# Reading a minibinder's interface with a bacterial RsiG-like protein

The target, a bacterial RsiG-like domain-containing protein: MSSEIPGTVAEIRAQRNALQGEEDAISYVRRLAQGRLDLVQDEERRRASGNEAPVGSLAERLADVFGQQHGGGSARPPRETNVPDDHPLVKELDEMCDHYQFESLENLDDRGLSDLAGALGMFEKSCSQQRHELFERIDALTAALVAQVRASGAGSVVKDQ

The starting design, a 94-residue minibinder: LMKAARKLLKELYKFSPRTALVHLQGLIKILKENPGIIISKEEFERKIREYVEKNGIPPSPSYDELLKHLYEFYKALKEAQKKEEERKKKKKNS

A model of the two together, with the target as the first chain:
């Protein structure tokens, strides 16, 4: 009852557009978190091997990350994003990285590195959960939109009367 | 280095994975061609724009901020390589 979908086609479209904007921001921040986690895990692997990959190969390792992502395995195609640097989720991620000293990654002890990886992993999981919830709400609004357009446009005059 | 990488990632993820990849490949080409020097910002950005255009991505002012952060990452990477090489030389001498 209290969760009823709003009444007009225009209102439903506006709410769906707002949720899609929120989903775009969460998707961007989730990708940022994953990219930073990849760098932390790369450092963990370098320490575990005892013979670390040269620092000069970091650009190649970053390119490998983006090469894998372009394969189009996502349910939603990638697109360029306009998420601002002051978005609350970007700030939250940056503050977490500041707390765990991401910018001094090579100076962290193994415990500090592991704690940073854990925090990034949990942040990414939280973003994934929020994305899932937004997709469900967007789908519900899409279904409501289709139903209202059909009710108003095809044979709905008979049903409404 | 990680400070520069953090800022670069923010810019890279604003673009498609293909656009990001091609810009990184341009950086890798510069690193391989000029191993002993740091080229100027102007020359770096010209080379990246050339590489990107040859790979089918038209020029756009939307890449200007990405190129700034790519150059800062390039410089940070070169400095980290120098420090790594100096550390390895000290190990051989001890």
């Amino acid at each position: 009852m209290s969760s009823e979908i709003p009444g007009t086609v225009a209102e439903i479209r506006a709410q769906r557009n707002a949720l899609q904007g929120e989903e775009d921001a969460i998707s961007y921040v989730r990708r940022l978190a994953q990219g930073r986690l990849d760098l932390v895990q790369d450092e963990e692997r370098r320490r575990a091997s005892g013979n670390e990959a040269p620092v000069g190969s970091l650009a190649e390792r970053l390119a490998d990350v983006f090469g894998q992502q372009h394969g189009g395995g996502s349910a939603r195609p990638p697109r360029e994003t306009n998420v601002p640097d002051d978005h609350p989720l970007v700030k939250e991620l940056d503050e977490m990285c500041d707390h765990y000293q991401f910018e001094s990654l090579e100076n962290l002890d193994d415990r500090g590195l592991s704690d940073l990886a854990g925090a990034l992993g949990m942040f990414e999981k939280s973003c994934s959960q929020q994305r899932h919830e937004l997709f469900e709400r967007i789908d519900a609004l899409t279904a409501a939109l289709v139903a209202q357009v059909r009710a108003s446009g095809a044979g709905s005059v008979v049903k409404d009367q | 280095l990680m400070k520069a990488a953090r800022k670069l990632l923010k810019e890279l993820y604003k673009f498609s994975p293909r656009t990001a990849l091609v810009h990184l490949q341009g950086l890798i080409k510069i690193l391989k061609e000029n191993p002993g020097i740091i080229i100027s910002k102007e020359e770096f950005e010209r080379k990246i724009r050339e590489y990107v255009e040859k790979n089918g991505i038209p020029p756009s002012p939307s890449y200007d901020e990405l190129l700034k952060h790519l150059y800062e990452f390039y410089k940070a990477l070169k400095e980290a390589q120098k420090k790594e090489e100096e550390r390895k030389k000290k190990k051989k001498n001890s």

The site on the target is largely helical. It combines a hydrophobic stretch (Val55, Leu58, Ala59, Leu62, Ala63, Phe66), a mixed face (Tyr28, Arg31, Leu32, Gly35, Arg36), a loop from Pro78 to Asp85, and a patch around Asp94, Phe102 and Glu103. The binder meets it with helices 1, 2 and 4.

Every structure and outcome here comes from computation, with nothing measured at the bench. Each mutant is compared with the parent, meaning the best design so far, and all replacements are in the binder.

## 1. K10E and L24N

Q: What happens with K10E in helix 1 and L24N in helix 2?

A: The modelled interface deteriorates sharply. Glu10 trades lysine's salt bridge with the target's Asp94 for one with Arg36, but sits near the like charges of Asp85 and Asp94. Asn24 still touches the target's Ala63 while losing Leu62 and Phe66. Charge repulsion and lost hydrophobic packing could both contribute.

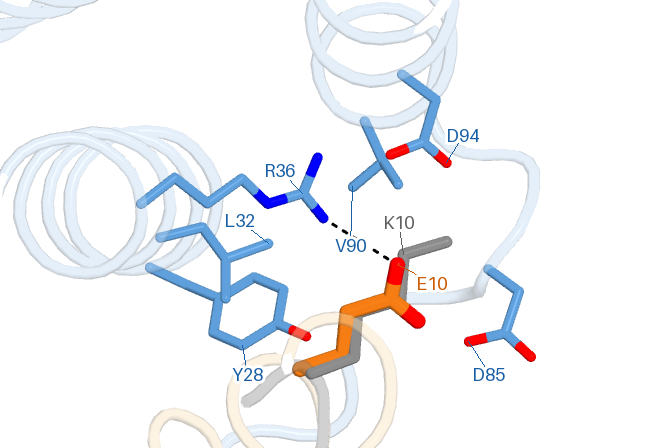
K10E beside the target's Arg36, Asp85 and Asp94, with the old side chain gray, the new one orange and target residues blue, as in all close-ups. Throughout, dashed lines are the polar contacts of just the one model drawn; the text counts only contacts that most of the models share.

## 2. Y13F and A80E

Q: How does the starting design take Y13F in helix 1 with A80E in helix 4?

A: The pair is predicted to weaken binding. Phe13 keeps tyrosine's packing against the target's Tyr28, Arg31, Leu32, Gly35 and Phe66, but loses a backbone hydrogen bond involving Arg31. Glu80 touches the target's Val55, as alanine does. Either the missing hydroxyl or the charge beside valine may be responsible.

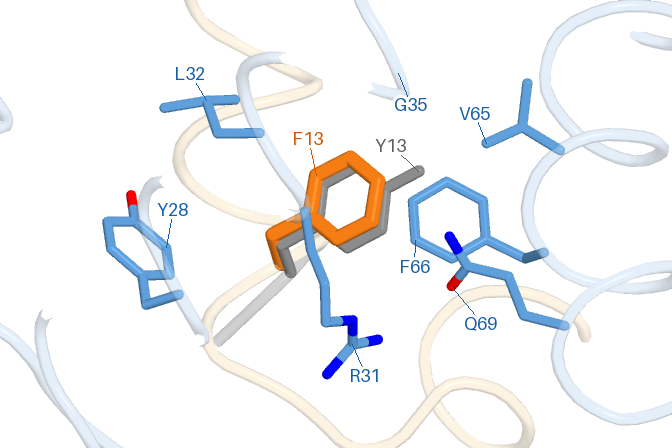
Y13F among the target's Tyr28, Arg31, Leu32 and Phe66.

## 3. R6L and S16P

Q: What about R6L in helix 1 and S16P in the following loop?

A: This mutant is predicted to boost binding and becomes the parent. Arg6 forms salt bridges with the target's Asp94, Asp98 and Glu103, but also lies near the positive Arg36. Leu6 gives up the bridges and the repulsion, while still packing against Arg36 and Phe102. Pro16 brushes the target's Pro78, Arg79 and Glu80, where serine only grazes Glu80, and may stiffen the binder's loop. Neither replacement can take sole credit.

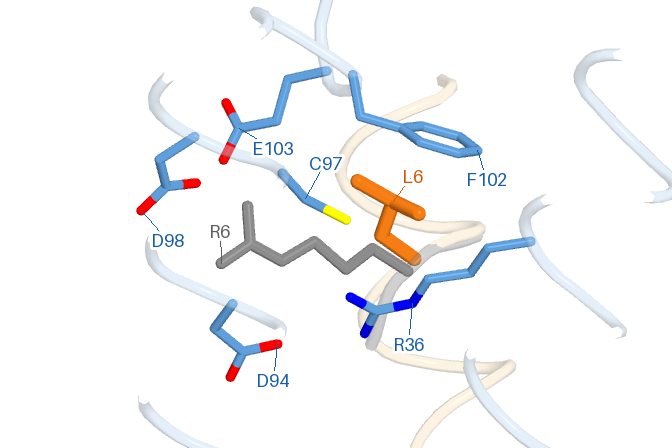
R6L with the target's Arg36, Asp94, Asp98, Phe102 and Glu103.

## 4. L21M

Q: Does L21M, in helix 2, make a difference?

A: Predicted binding is essentially unchanged, so the parent stays. Met21 keeps leucine's contact with the target's Ala63 and reaches Phe66, while the binder's Leu9 and Leu24 lose touch with that ring. The flexible methionine seems to redistribute hydrophobic packing without adding to it.

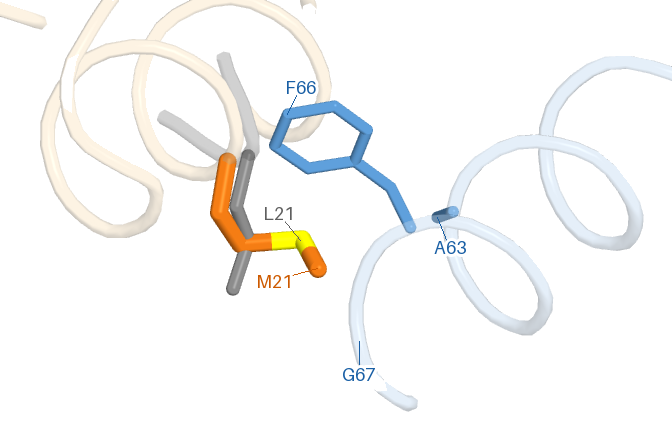
L21M next to the target's Ala63, Phe66 and Gly67.

## 5. K14Q

Q: What does K14Q do at the end of helix 1?

A: The modelled interface improves, and Gln14 joins Leu6 and Pro16 in the new parent. Like lysine, glutamine packs against the target's Tyr28 and Thr81 and pairs backbone to backbone with Thr81. It adds hydrogen bonds to Thr81 and to the backbone of Asn82 and Val83, while the salt bridge with Asp85 passes to the binder's Lys10. An amide can both donate and accept hydrogen bonds, which probably suits this loop's exposed backbone.

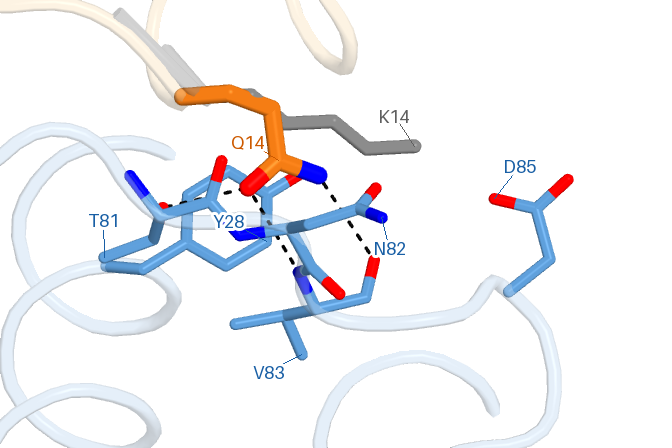
K14Q against the target's Tyr28, Thr81, Asn82, Val83 and Asp85.

## 6. K10M and F15L

Q: How do K10M in helix 1 and F15L in the adjoining loop fare?

A: Together they are predicted to diminish binding greatly, and the mutant cannot be placed reliably on the target. In the parent, Lys10 bridges to the target's Asp85 and Asp94, and Phe15 rests against Glu80. Losing the charge or the ring might be to blame, but there are no trustworthy new contacts to check.

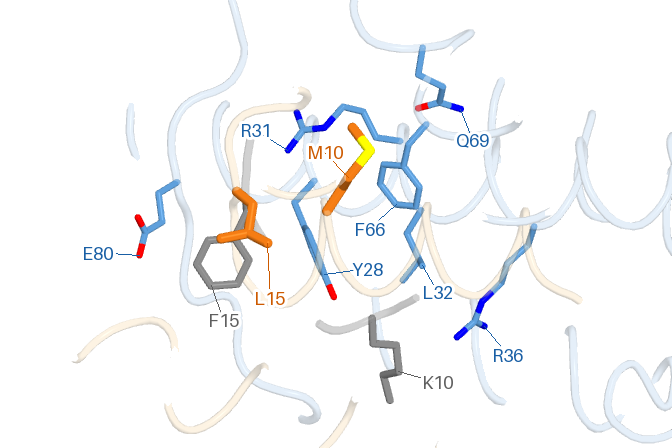
K10M and F15L laid onto the parent's pose, near the target's Tyr28, Leu32, Arg36 and Glu80.

## 7. K10Q

Q: And K10Q on its own?

A: It is predicted to weaken binding. Gln10 packs against the target's Tyr28 and Leu32, but lysine's salt bridges with Asp85 and Asp94 disappear, along with a backbone hydrogen bond involving Tyr28. This lone replacement suggests that position 10 needs its positive charge, in keeping with the earlier glutamate and methionine mutants.

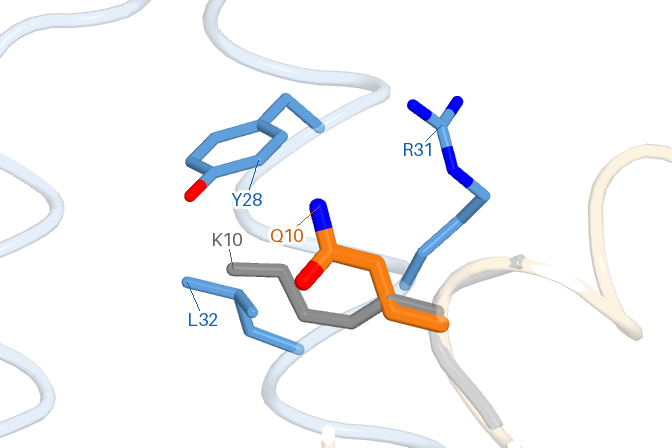
K10Q by the target's Tyr28, Arg31 and Leu32, with the parent laid onto the mutant's pose.

## 8. L8W and L27E

Q: What follows from L8W in helix 1 plus L27E in helix 2?

A: Predicted binding weakens drastically, and no dependable pose emerges. The parent's Leu8 only skims the target's Leu62, and Leu27 does the same with Ala59, so contacts explain little. A bulky ring or a new charge might disturb the packing of the binder's own helices.

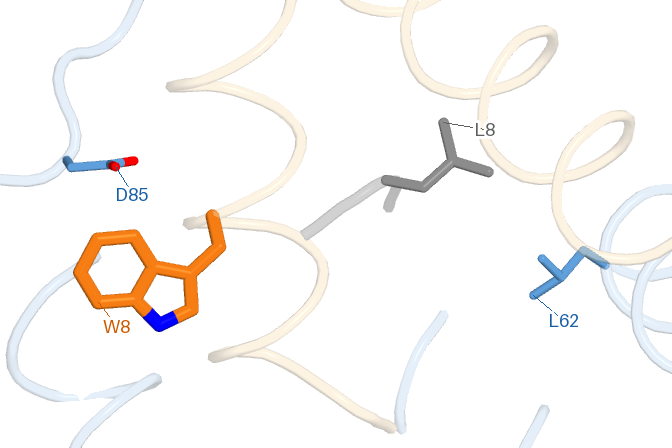
L8W laid onto the parent's pose, with the target's Leu62 and Asp85.

## 9. L9F

Q: How does helix 1 respond to L9F?

A: The modelled interface deteriorates badly. Phe9 retains leucine's contacts with the target's Leu62 and Phe66 and adds Gly35 and Arg36. However, the binder's Lys10 comes away from the target's Leu32, and Leu6 loses a backbone hydrogen bond with Arg36. The ring may be too large, nudging its neighbours out of place even as it touches more of the target.

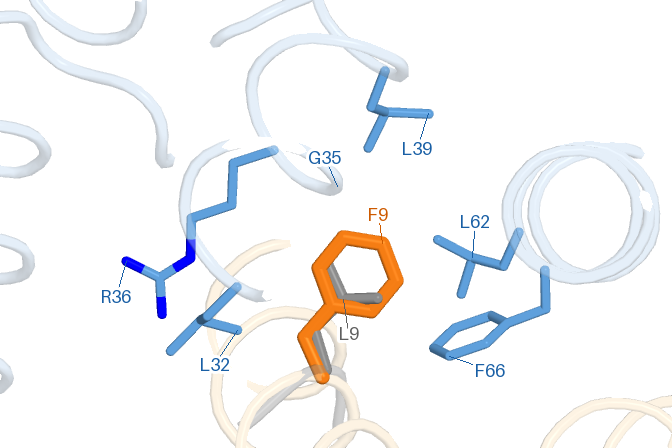
L9F among the target's Gly35, Arg36, Leu62 and Phe66.

## 10. K10E and L12F

Q: What if K10E comes with L12F, also in helix 1?

A: The combination is predicted to diminish binding. Glu10 holds on to the target's Leu32, but loses the links to Tyr28, Asp85 and Asp94. Phe12 lies against the target's Phe66, just as leucine does. The loss fits the other changes at position 10, although Phe12 may share in it.

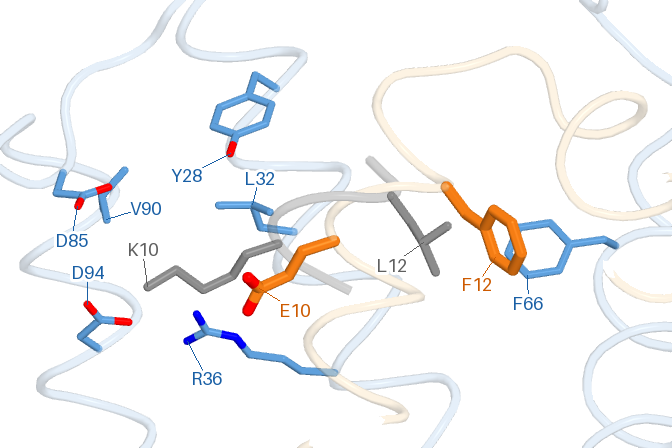
K10E and L12F with the target's Leu32, Phe66, Asp85 and Asp94.

## 11. L24V

Q: What is the effect of L24V in helix 2?

A: Binding is predicted to weaken severely, leaving the mutant's placement uncertain. The parent's Leu24 nestles against the target's Leu62, Ala63 and Phe66. Valine is shorter, branches close to the backbone and is less comfortable in a helix. Taken with the asparagine mutant, this suggests that the spot needs leucine's shape as well as its hydrophobicity.

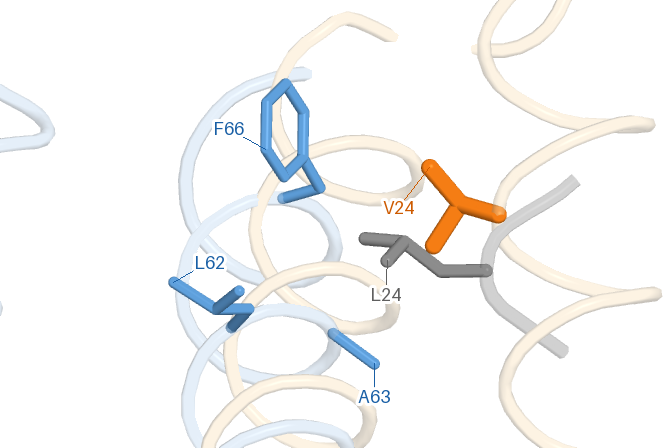
L24V laid onto the parent's pose, facing the target's Leu62, Ala63 and Phe66.

## 12. Q14L

Q: Where does Q14L, at the end of helix 1, lead?

A: It is predicted to diminish binding. Leu14 preserves the packing on the target's Tyr28 and Thr81 and the backbone pairing with Thr81, but cannot make glutamine's side-chain hydrogen bonds to Thr81, Asn82 and Val83. Lysine lacks those too, so they probably explain glutamine's advantage over both.

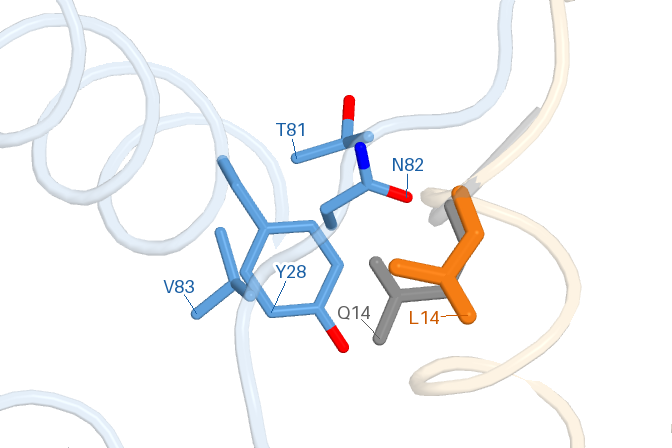
Q14L beside the target's Tyr28, Thr81, Asn82 and Val83.

## 13. L31G

Q: Does L31G, further along helix 2, change anything?

A: The modelled interface holds about level, and the parent is kept. Leu31 makes only glancing contact with the target's Ala59, and Gly31 has no persistent partner. This position appears peripheral to the interface.

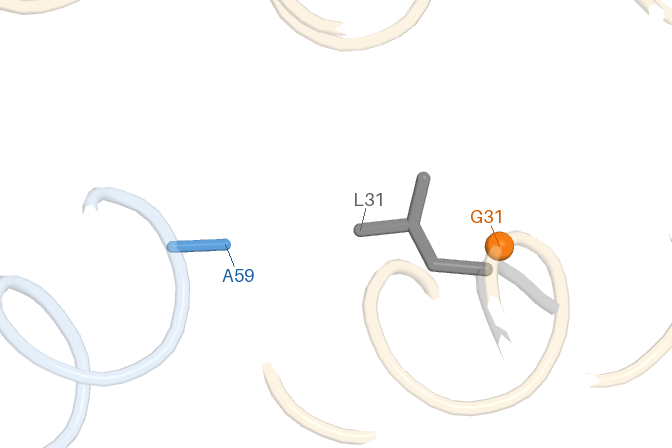
L31G near the target's Ala59.

## 14. Y13L

Q: What comes of Y13L in helix 1?

A: The modelled interface deteriorates steeply. Leu13 still meets the target's Tyr28, Arg31, Leu32 and Phe66, but loses Gly35 and the hydrogen bond with Arg31. The whole binder shifts, and its Met2 leaves the target's Leu58 and Glu103. Hydrophobicity alone seems a poor substitute for tyrosine's flat ring and polar tip.

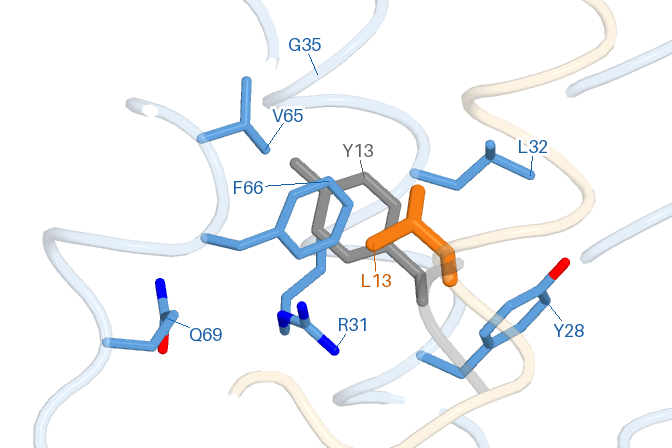
Y13L with the target's Tyr28, Arg31, Leu32, Gly35 and Phe66.

## 15. L6F and Y13N

Q: How do L6F and Y13N, both in helix 1, work out?

A: They are predicted to weaken binding substantially. Phe6 packs on the target's Arg36 and Phe102 as leucine does, but without the backbone hydrogen bond to Arg36. Asn13 loses the target's Gly35, yet keeps its hydrogen bonding with Arg31 and even extends it. Polarity without a ring may be insufficient at position 13, though the bulkier Phe6 could also be at fault.

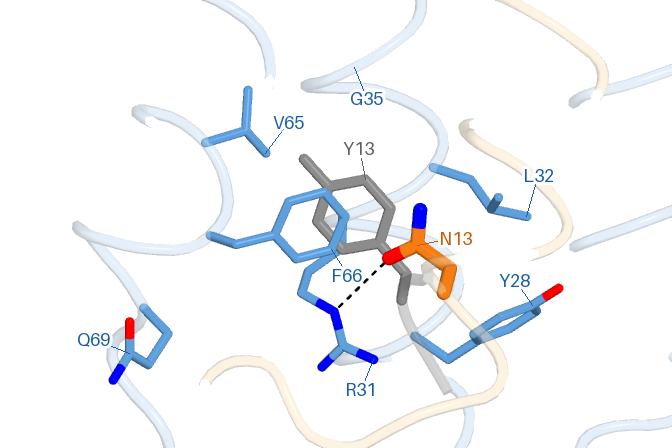
Y13N with the target's Tyr28, Arg31, Leu32, Gly35 and Phe66.

## 16. Y13H and E84L

Q: What happens when Y13H in helix 1 accompanies E84L in helix 4?

A: Predicted binding stays about the same, and neither replacement is carried forward. His13 loses the target's Gly35 but retains tyrosine's other packing and the backbone hydrogen bond with Arg31. Leu84 stays against the target's Val55, without glutamate's hydrogen bond to its backbone. Histidine, both aromatic and polar, may be a workable stand-in for tyrosine, unless Leu84 is offsetting a loss.

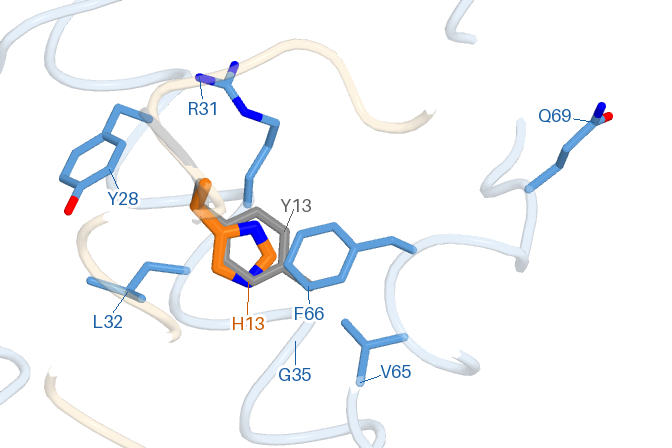
Y13H with the target's Tyr28, Arg31, Leu32, Gly35 and Phe66.

## What this target wants

The best design is mutant 5, carrying R6L, K14Q and S16P. It is predicted to strengthen binding over the starting design, and its interface is modelled with confidence.

Its sequence: LMKAALKLLKELYQFPPRTALVHLQGLIKILKENPGIIISKEEFERKIREYVEKNGIPPSPSYDELLKHLYEFYKALKEAQKKEEERKKKKKNS

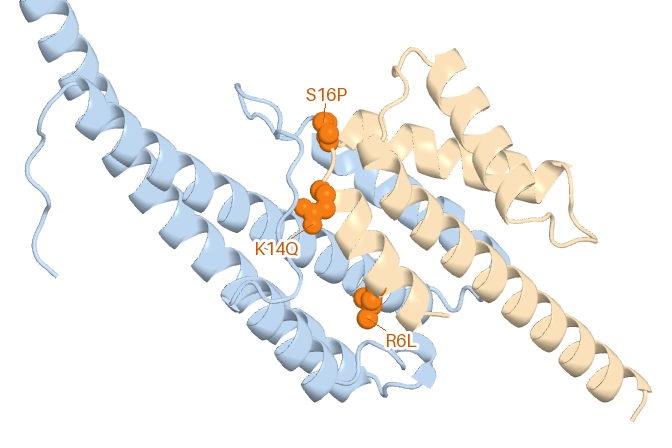
The final complex, with the target pale blue, the binder pale orange and the side chains that differ from the start as orange spheres.

On binder helix 1, the predictions favor lysine at position 10, between the target's Asp85 and Asp94, and glutamine at 14, hydrogen bonding to the loop from Thr81 to Val83. Position 13 appears to need an aromatic ring with a polar group, meaning tyrosine or possibly histidine. Leu6 and Pro16 are favored as a pair.

Against the target's Leu62 and Phe66, the predictions favor leucine at binder positions 9 and 24. Position 21 tolerates methionine, and position 31 even glycine.

The changes to avoid are removing the positive charge at 10, enlarging 9, shortening 24, and putting leucine at 13 or 14. Tryptophan at 8 with glutamate at 27 is also disfavored, even though both positions lie at the fringe of the modelled interface.